The starting design was a nanobody (VHH) set against a DUF1318 domain-containing protein from Gammaproteobacteria.

Target sequence: MKTISWSFLLLILTIGNAFAATLEEAKTAGQIGEKQDGYIGLVQNNVPADVVALINDVNAQRKQRYEQIARENGISVEDVAKLAFTRAFENTRSGHFVEASPGQWVRKP

Starting nanobody: QVQLQESGGGLVQAGGSLRLSCAVSGIIFSTYTLYWYRQAPGKQRELVAIIASNRLTVYADSAKGRFTISRDNTKNTVYLQMDNLKPEDTAVYYCNAEYFDDQYWGQGTQVTVSS

Structure prediction before any mutation:
Amino acid sequence: MKTISWSFLLLILTIGNAFAATLEEAKTAGQIGEKQDGYIGLVQNNVPADVVALINDVNAQRKQRYEQIARENGISVEDVAKLAFTRAFENTRSGHFVEASPGQWVRKP
Amino acid sequence: QVQLQESGGGLVQAGGSLRLSCAVSGIIFSTYTLYWYRQAPGKQRELVAIIASNRLTVYADSAKGRFTISRDNTKNTVYLQMDNLKPEDTAVYYCNAEYFDDQYWGQGTQVTVSS
């Protein structure tokens, strides 16, 4: 029985071994955060190149999963990604950054 | 104990309207994402509409422009307003409530659209 599994979306990108640990470190450092469009964005201007490469890879994997869910459910990739942000927002730790509006970063309380 | 109870289904002529309701108990309703799915005889269950906890709505292509999902967090109820109904909308409609790993289904309500 196929349904949208929002836990699966979060698992793909938050629970990989080395990727999850490195991603968490970059979030704690305030370098990156969750954008309203469902992808990870740069919070700071001078983020290290290895962190930029990390989030490009994470975002590519997210996009592939969003595309799969969109096809399976007859909805747009953009809508899947925006729905994923509602889960990412809830799952973001206190002190990590989330986008309150486009380009406007706030720390989760 | 979590319970989801759909209502509002029935027989309606093509072009008509129905409003489905799903009353939910046993969860913190405001934190859950609510879904409507449907399943016609001999077909796989398909997504119809979603309303997230922040009230973002998403519609399957088959429902866009004709169906409206809404929620009333004071009554712990999610609704599906269905307008301009077509025979191909005939199905059992299910509500579903999800928060992280928690997922609960209703028993379904039959919608039959006669030509």

Residues are numbered sequentially along each chain, not by an antibody scheme. All structures, and the effect of every change on binding, were predicted by computer rather than measured.

The nanobody covered two parts of the target. At one, its L47, I50, L56 and V58 formed a nonpolar patch against target N73, I75, D79, K82 and L83. Nearby, binder A52 and N54 met target T86, while binder T33 and S53 hydrogen-bonded to target R87 and E90, respectively. At the other part, the target's N-terminal stretch ran past binder Y35, Y37, W105 and CDR3. Binder E98 linked the two regions by reaching both W6 and R87 of the target. Each variant was made by changing the binder in the best design so far.

The variant Y35->R/Y59->K was predicted to bind worse than the start. Y35, in CDR1, had rested against target W6 and hydrogen-bonded to it, whereas Y59, in CDR2, only grazed target I75. The variant could not be placed reliably, so its new contacts were unknown. Losing the ring beside W6 was a plausible cost, but the two changes were not separated.

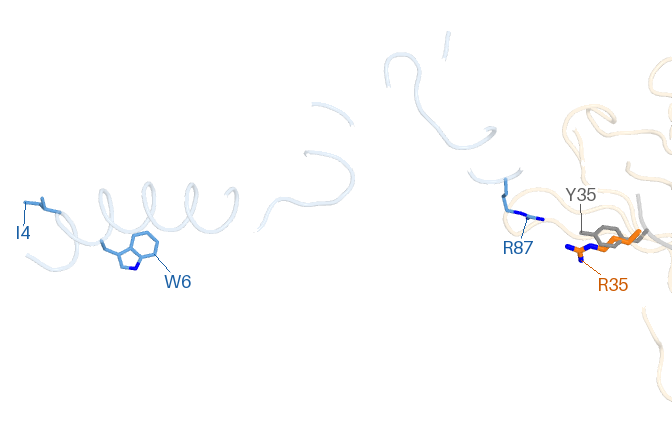
Y35->R beside target I4, W6 and R87, with the old side chain in gray, the new one in orange and target residues in blue. Dashes in these pictures mark polar contacts in a single prediction; only those that persist from model to model count as bonds in the text.

I50->T/F100->I was predicted to weaken binding. I50 in CDR2 had lain against target L83, and F100 in CDR3 against target L10. No dependable arrangement emerged, but both replacements offered less nonpolar surface to a leucine, which may explain the loss.

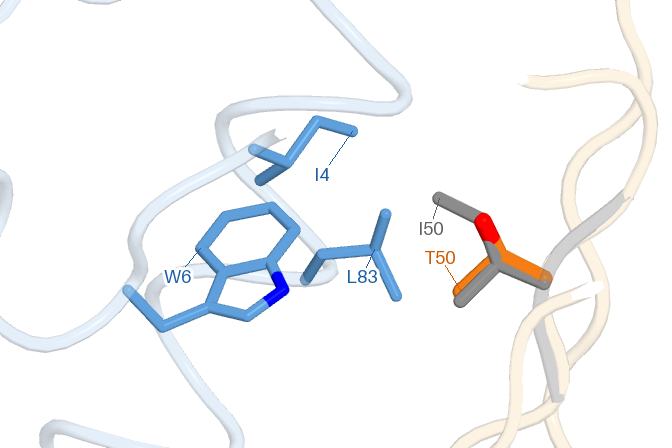
I50->T laid onto the earlier pose, with target I4, W6 and L83.

I50->F/F100->I was also predicted to bind more weakly, and its position on the target was uncertain. Phenylalanine kept position 50 nonpolar, though its ring may have been too bulky beside target L83. Equally, the change at position 100, shared with the previous variant, could have accounted for both results.

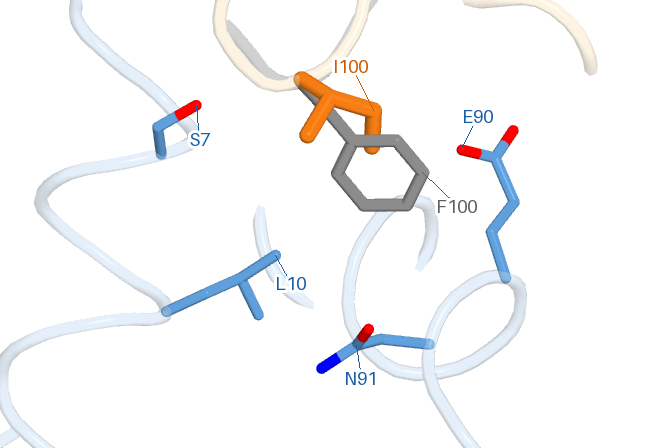
F100->I overlaid on the earlier pose, near target S7, L10, E90 and N91.

L56->K, in CDR2, was predicted to destabilize the complex. The leucine had nestled against K82 and L83 on a target helix. Although no trustworthy pose was found, a lysine here would probably bring positive charge close to K82 and make a poorer partner for L83.

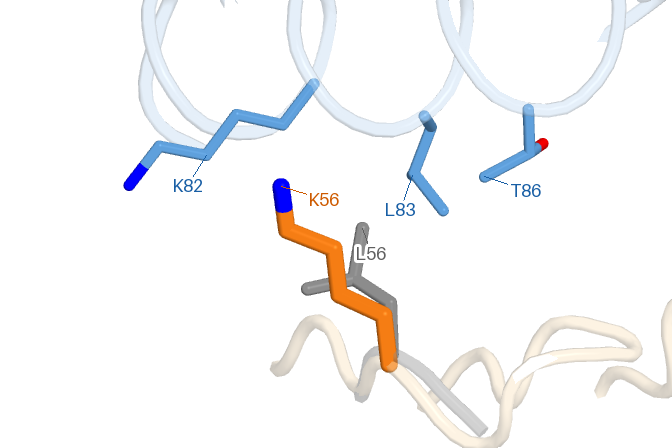
L56->K on the earlier pose, with target K82, L83 and T86.

The pair L56->F/E98->Y was predicted to impair binding. In CDR3, E98 had touched target W6, hydrogen-bonded to its backbone and formed a salt bridge with target R87. Tyrosine could not supply that charge, and phenylalanine might have fitted poorly in the leucine's place. The geometry remained unresolved, and neither change could be singled out.

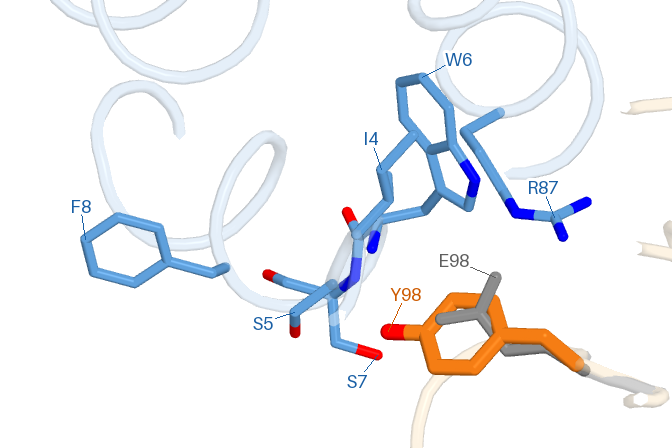
E98->Y superimposed on the earlier pose, among target I4 to F8 and R87.

With E98->D/Y99->R, the nanobody was predicted to bind worse and had no well-defined placement. Aspartate kept the negative charge but was one carbon shorter, perhaps too short to reach both target W6 and R87. Binder Y99 had only brushed target R87 and E90, where an arginine would face both a like and an opposite charge.

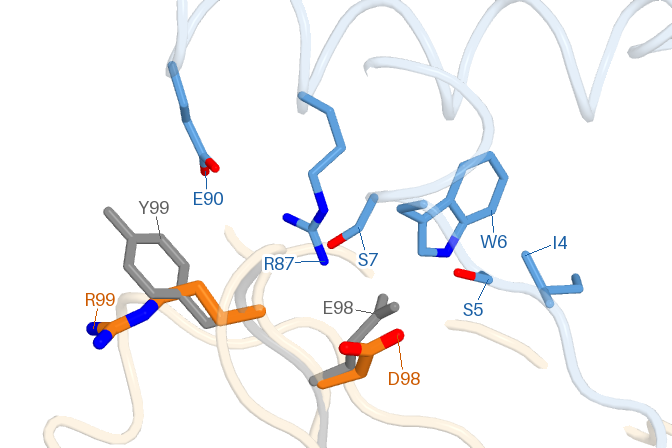
E98->D/Y99->R on the earlier pose, with target W6, R87 and E90 among the residues shown.

Y59->A was predicted to improve binding and became the best design so far. Like the tyrosine, the alanine made only glancing contact with target I75, and elsewhere binder T33 lost its hydrogen bond to target R87. These contacts did not explain the gain, though the result suggested that the large ring was dispensable. A59 was carried forward.

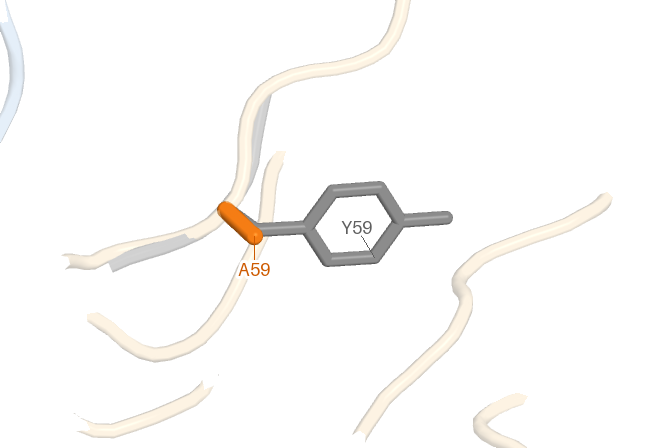
Y59->A, with no target residue close enough to be drawn.

On that background, A52->L/E98->I was predicted to bind far worse. In the best design so far, A52 lightly touched target L83 and T86, and E98 now lay against target S5. Leucine may have crowded the helix, while isoleucine removed a charged group able to accept hydrogen bonds. There was no reliable structure against which to check either idea.

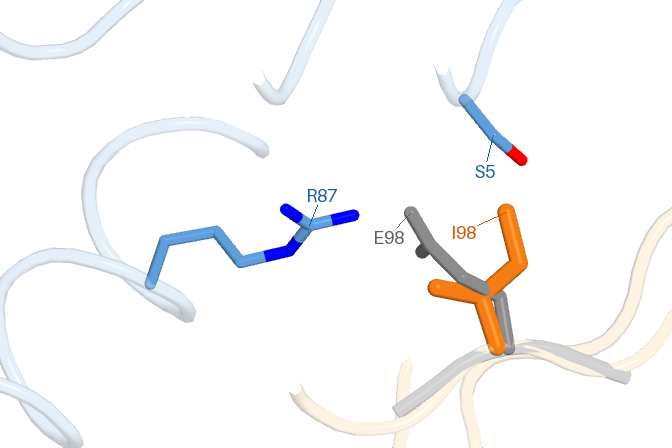
E98->I laid onto the earlier pose, beside target S5 and R87.

V58->T/A59->G was predicted to destabilize the complex greatly, leaving its arrangement uncertain. V58 in CDR2 had fitted against target I75, D79 and L83. Threonine has nearly the shape of valine but replaces a methyl with a hydroxyl, which is costly to bury without a partner. Glycine could also have loosened the neighboring backbone.

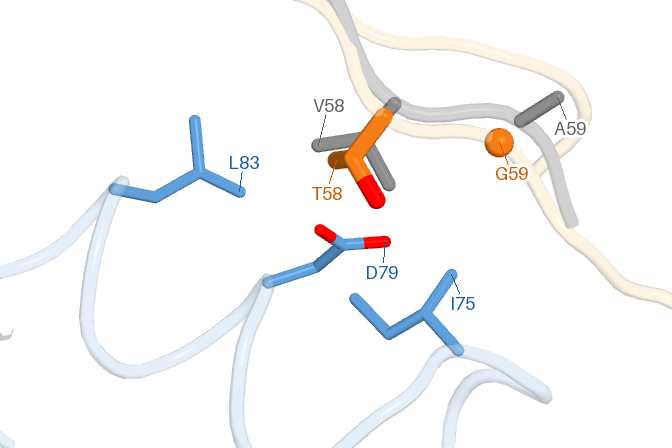
V58->T/A59->G overlaid on the earlier pose, with target I75, D79 and L83.

I50->T, now made alone, was predicted to weaken binding sharply. The variant could not be positioned with confidence, but this time the effect belonged to a single change. The likely reason was that target L83 needed a nonpolar partner, and threonine was both smaller and more polar than isoleucine.

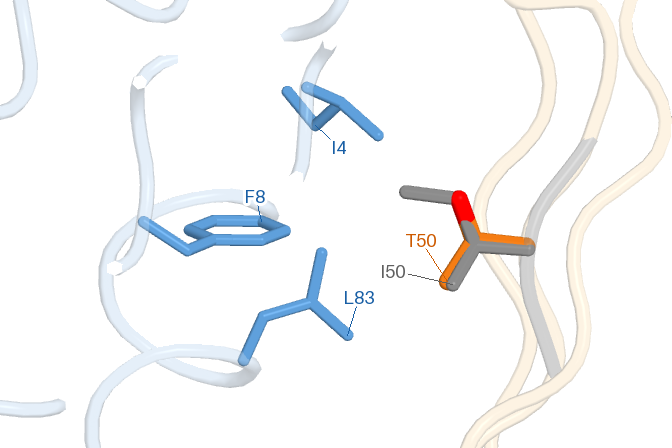
I50->T on the earlier pose, near target I4, F8 and L83.

N54->S, in CDR2, was predicted to bind more weakly. Asparagine and serine each just skimmed target T86, and binder A52 actually gained closer contact with that residue. The contacts therefore offered no clear reason for the decline.

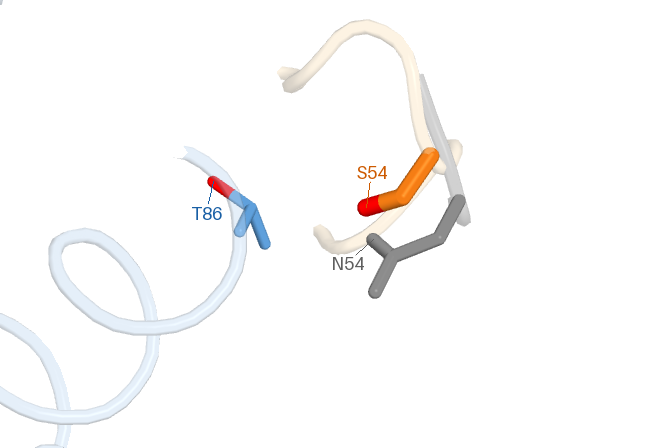
N54->S beside target T86.

R55->G/Q103->D was predicted to strengthen binding, and both changes were kept. Position 55 in CDR2 had no lasting contact with the target before or after. In CDR3, Q103 had hardly reached target T3, whereas D103 formed a salt bridge with target K2. The target's N-terminal stretch also settled differently: the backbone of its I4 hydrogen-bonded to binder Y35 instead of Y37, I4 leaned on binder I50 instead of Y35, and Y37 traded target T3 for K2. The new charge pair was an appealing explanation, but a contribution from the glycine could not be excluded.

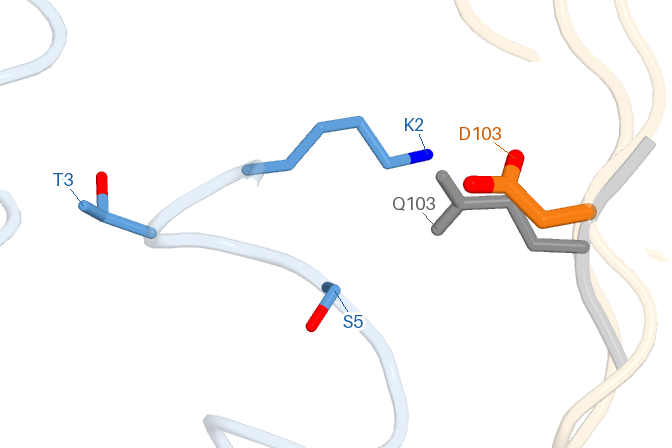
Q103->D with target K2, T3 and S5.

I50->E was predicted to impair binding severely. By now the isoleucine touched both I4 and L83, joining the two regions of the target. No credible pose remained with glutamate, probably because a carboxylate between two hydrocarbon side chains would give up water and receive little in return.

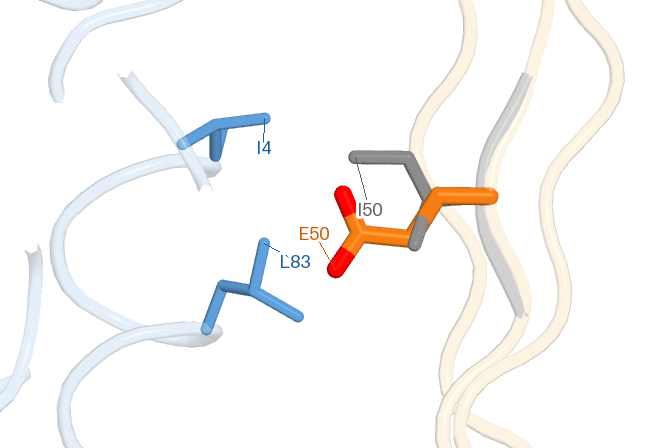
I50->E superimposed on the earlier pose, with target I4 and L83.

F100->R was predicted to bind more tightly and became the best design so far. At this stage the phenylalanine lay against target W6, and the arginine did the same. An arginine can stack its positive group on a tryptophan ring, a cation-pi interaction, while tolerating exposure to water. That might have helped, although the unchanged contact did not establish it.

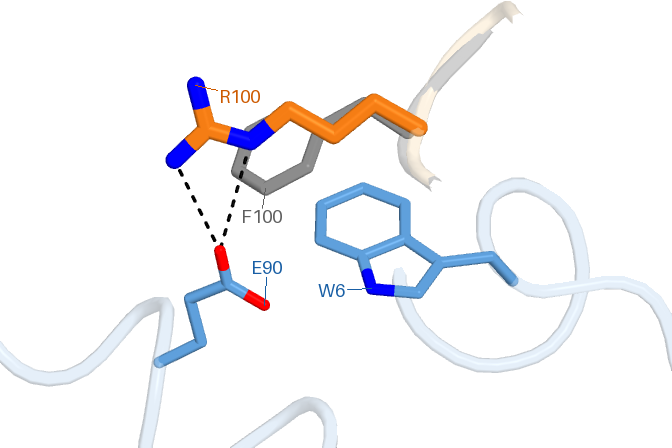
F100->R near target W6 and E90.

D101->R was predicted to leave binding about the same and was not adopted. This CDR3 aspartate had hydrogen-bonded to target S7 at the start but now only grazed it, and arginine found no consistent partner. Tolerance of a charge reversal suggested that the position contributed little.

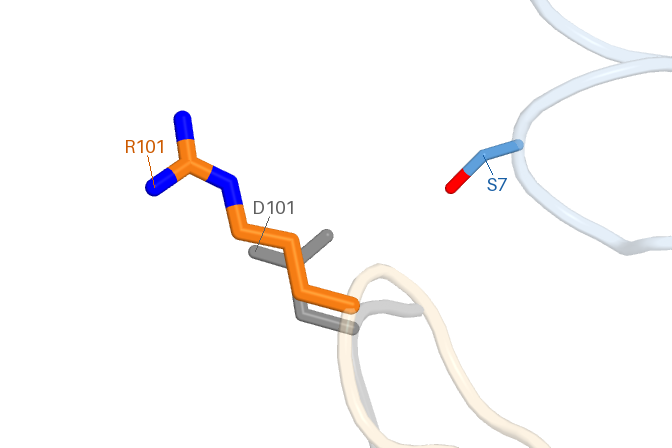
D101->R beside target S7.

D101->S likewise made no appreciable difference to predicted binding. The serine did not hold on to target S7 or any other target residue. Negative, positive and small neutral side chains thus fared alike here, and D101 stayed.

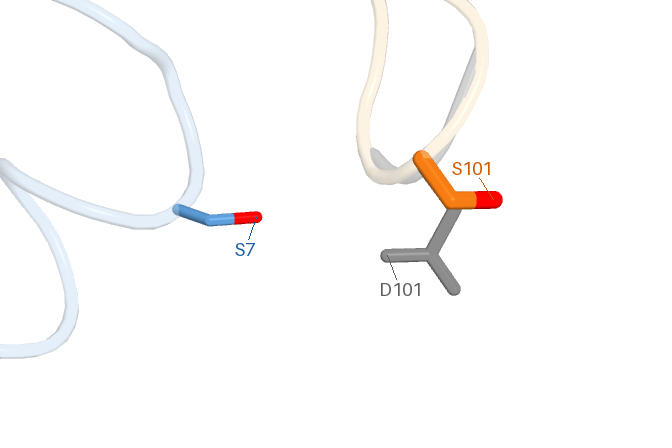
D101->S beside target S7.

L56->A was predicted to bind far more weakly. The leucine's contacts with target K82 and L83 disappeared, since alanine's lone methyl did not maintain them. Binder R100 gained a backbone hydrogen bond to target S7, evidently too little to compensate. Together with the lysine result, this suggested that position 56 needed both reach and nonpolar character.

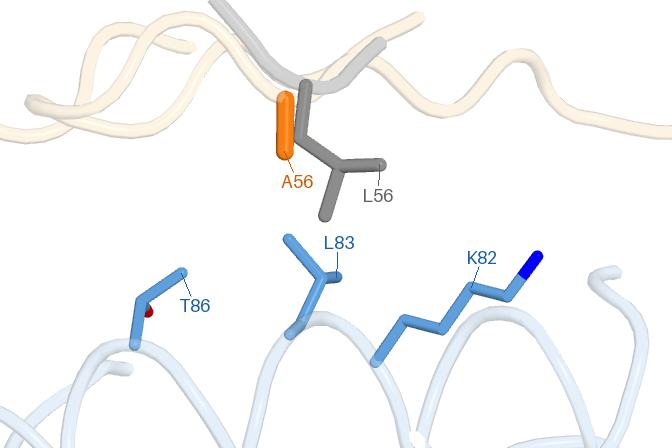
L56->A with target K82, L83 and T86.

N54->T/E98->Q was predicted to weaken binding. T54 sat more closely against target T86 than the asparagine had. E98 had by now formed a salt bridge with target K2, lain along target S5 and W6, and hydrogen-bonded to the W6 backbone. Glutamine kept that hydrogen bond and the S5 contact and added a bond to the target I4 backbone, but lost the salt bridge and the close fit against W6. Target K2 also lost its contacts with binder Y37 and N96. Although Y37 returned to target T3 and I4, and binder K64 gained a salt bridge with target D79, the release of K2 may have mattered more. The threonine's share was unknown.

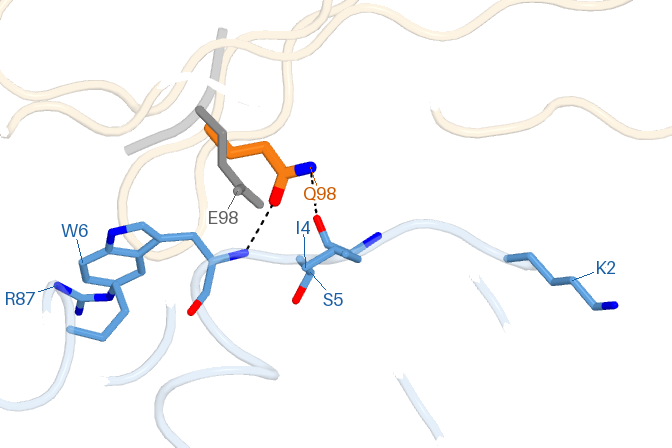
E98->Q among target K2, I4, S5, W6 and R87.

V58->T/R100->I was predicted to bind much worse, with no convincing placement on the target. It put a hydroxyl where valine had met target I75, D79 and L83, and removed the arginine that lay against target W6. Both variants containing T58 suffered large losses, which cast suspicion on it, but each carried a second change.

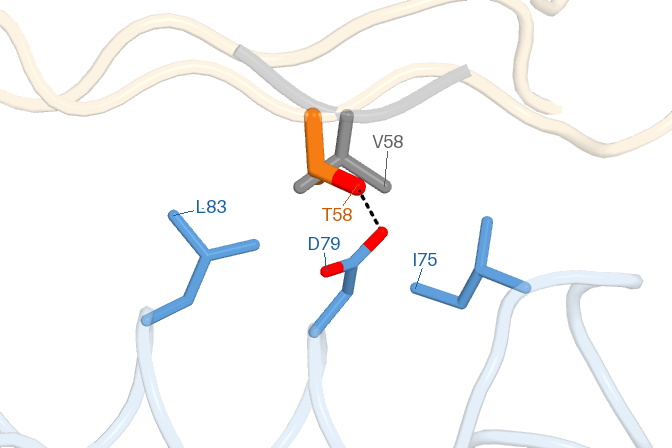
V58->T with target I75, D79 and L83.

The best design overall carried R55->G/Y59->A/F100->R/Q103->D. It was predicted to bind far better than the start, with moderate confidence in the modelled interface.

Final nanobody: QVQLQESGGGLVQAGGSLRLSCAVSGIIFSTYTLYWYRQAPGKQRELVAIIASNGLTVAADSAKGRFTISRDNTKNTVYLQMDNLKPEDTAVYYCNAEYRDDDYWGQGTQVTVSS

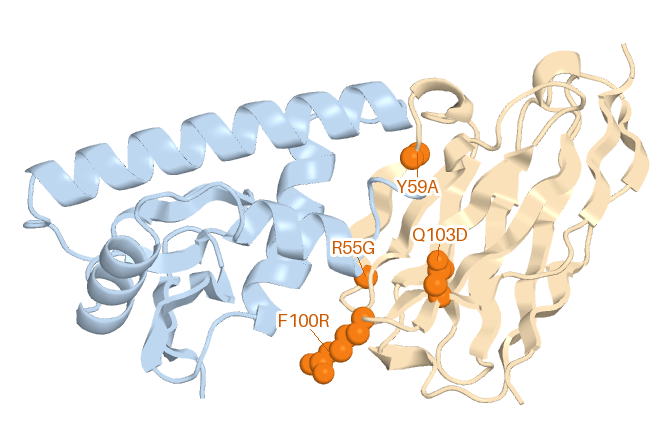
The whole final complex, with the target in pale blue, the binder in pale orange and the side chains that differ from the start as orange spheres.

For this target, the predictions favored a nonpolar patch made of binder L47, I50, L56 and V58, covering the surface around target I75 and L83. The clearest evidence supported isoleucine at 50 and leucine at 56, where single changes lowered predicted binding. Support for valine at 58 came only from paired changes, and L47, like the backbone hydrogen bond from binder D61 to target G74, was never tested.

The predictions also favored surrounding target K2, with binder E98 and D103 supplying negative charge, N96 a hydrogen bond, and Y37 and W105 aromatic surfaces. Binder Y35 held the backbone of target I4, binder Y99 met target E90, and arginine at 100 was preferred to phenylalanine beside target W6. Toward the edges, alanine suited position 59, asparagine did better than serine at 54, and position 101 accepted varied side chains. The changes to avoid, by these predictions, were polarity or charge at 50, a short or positively charged side chain at 56 and, less certainly, a hydroxyl at 58 or replacement of the glutamate at 98.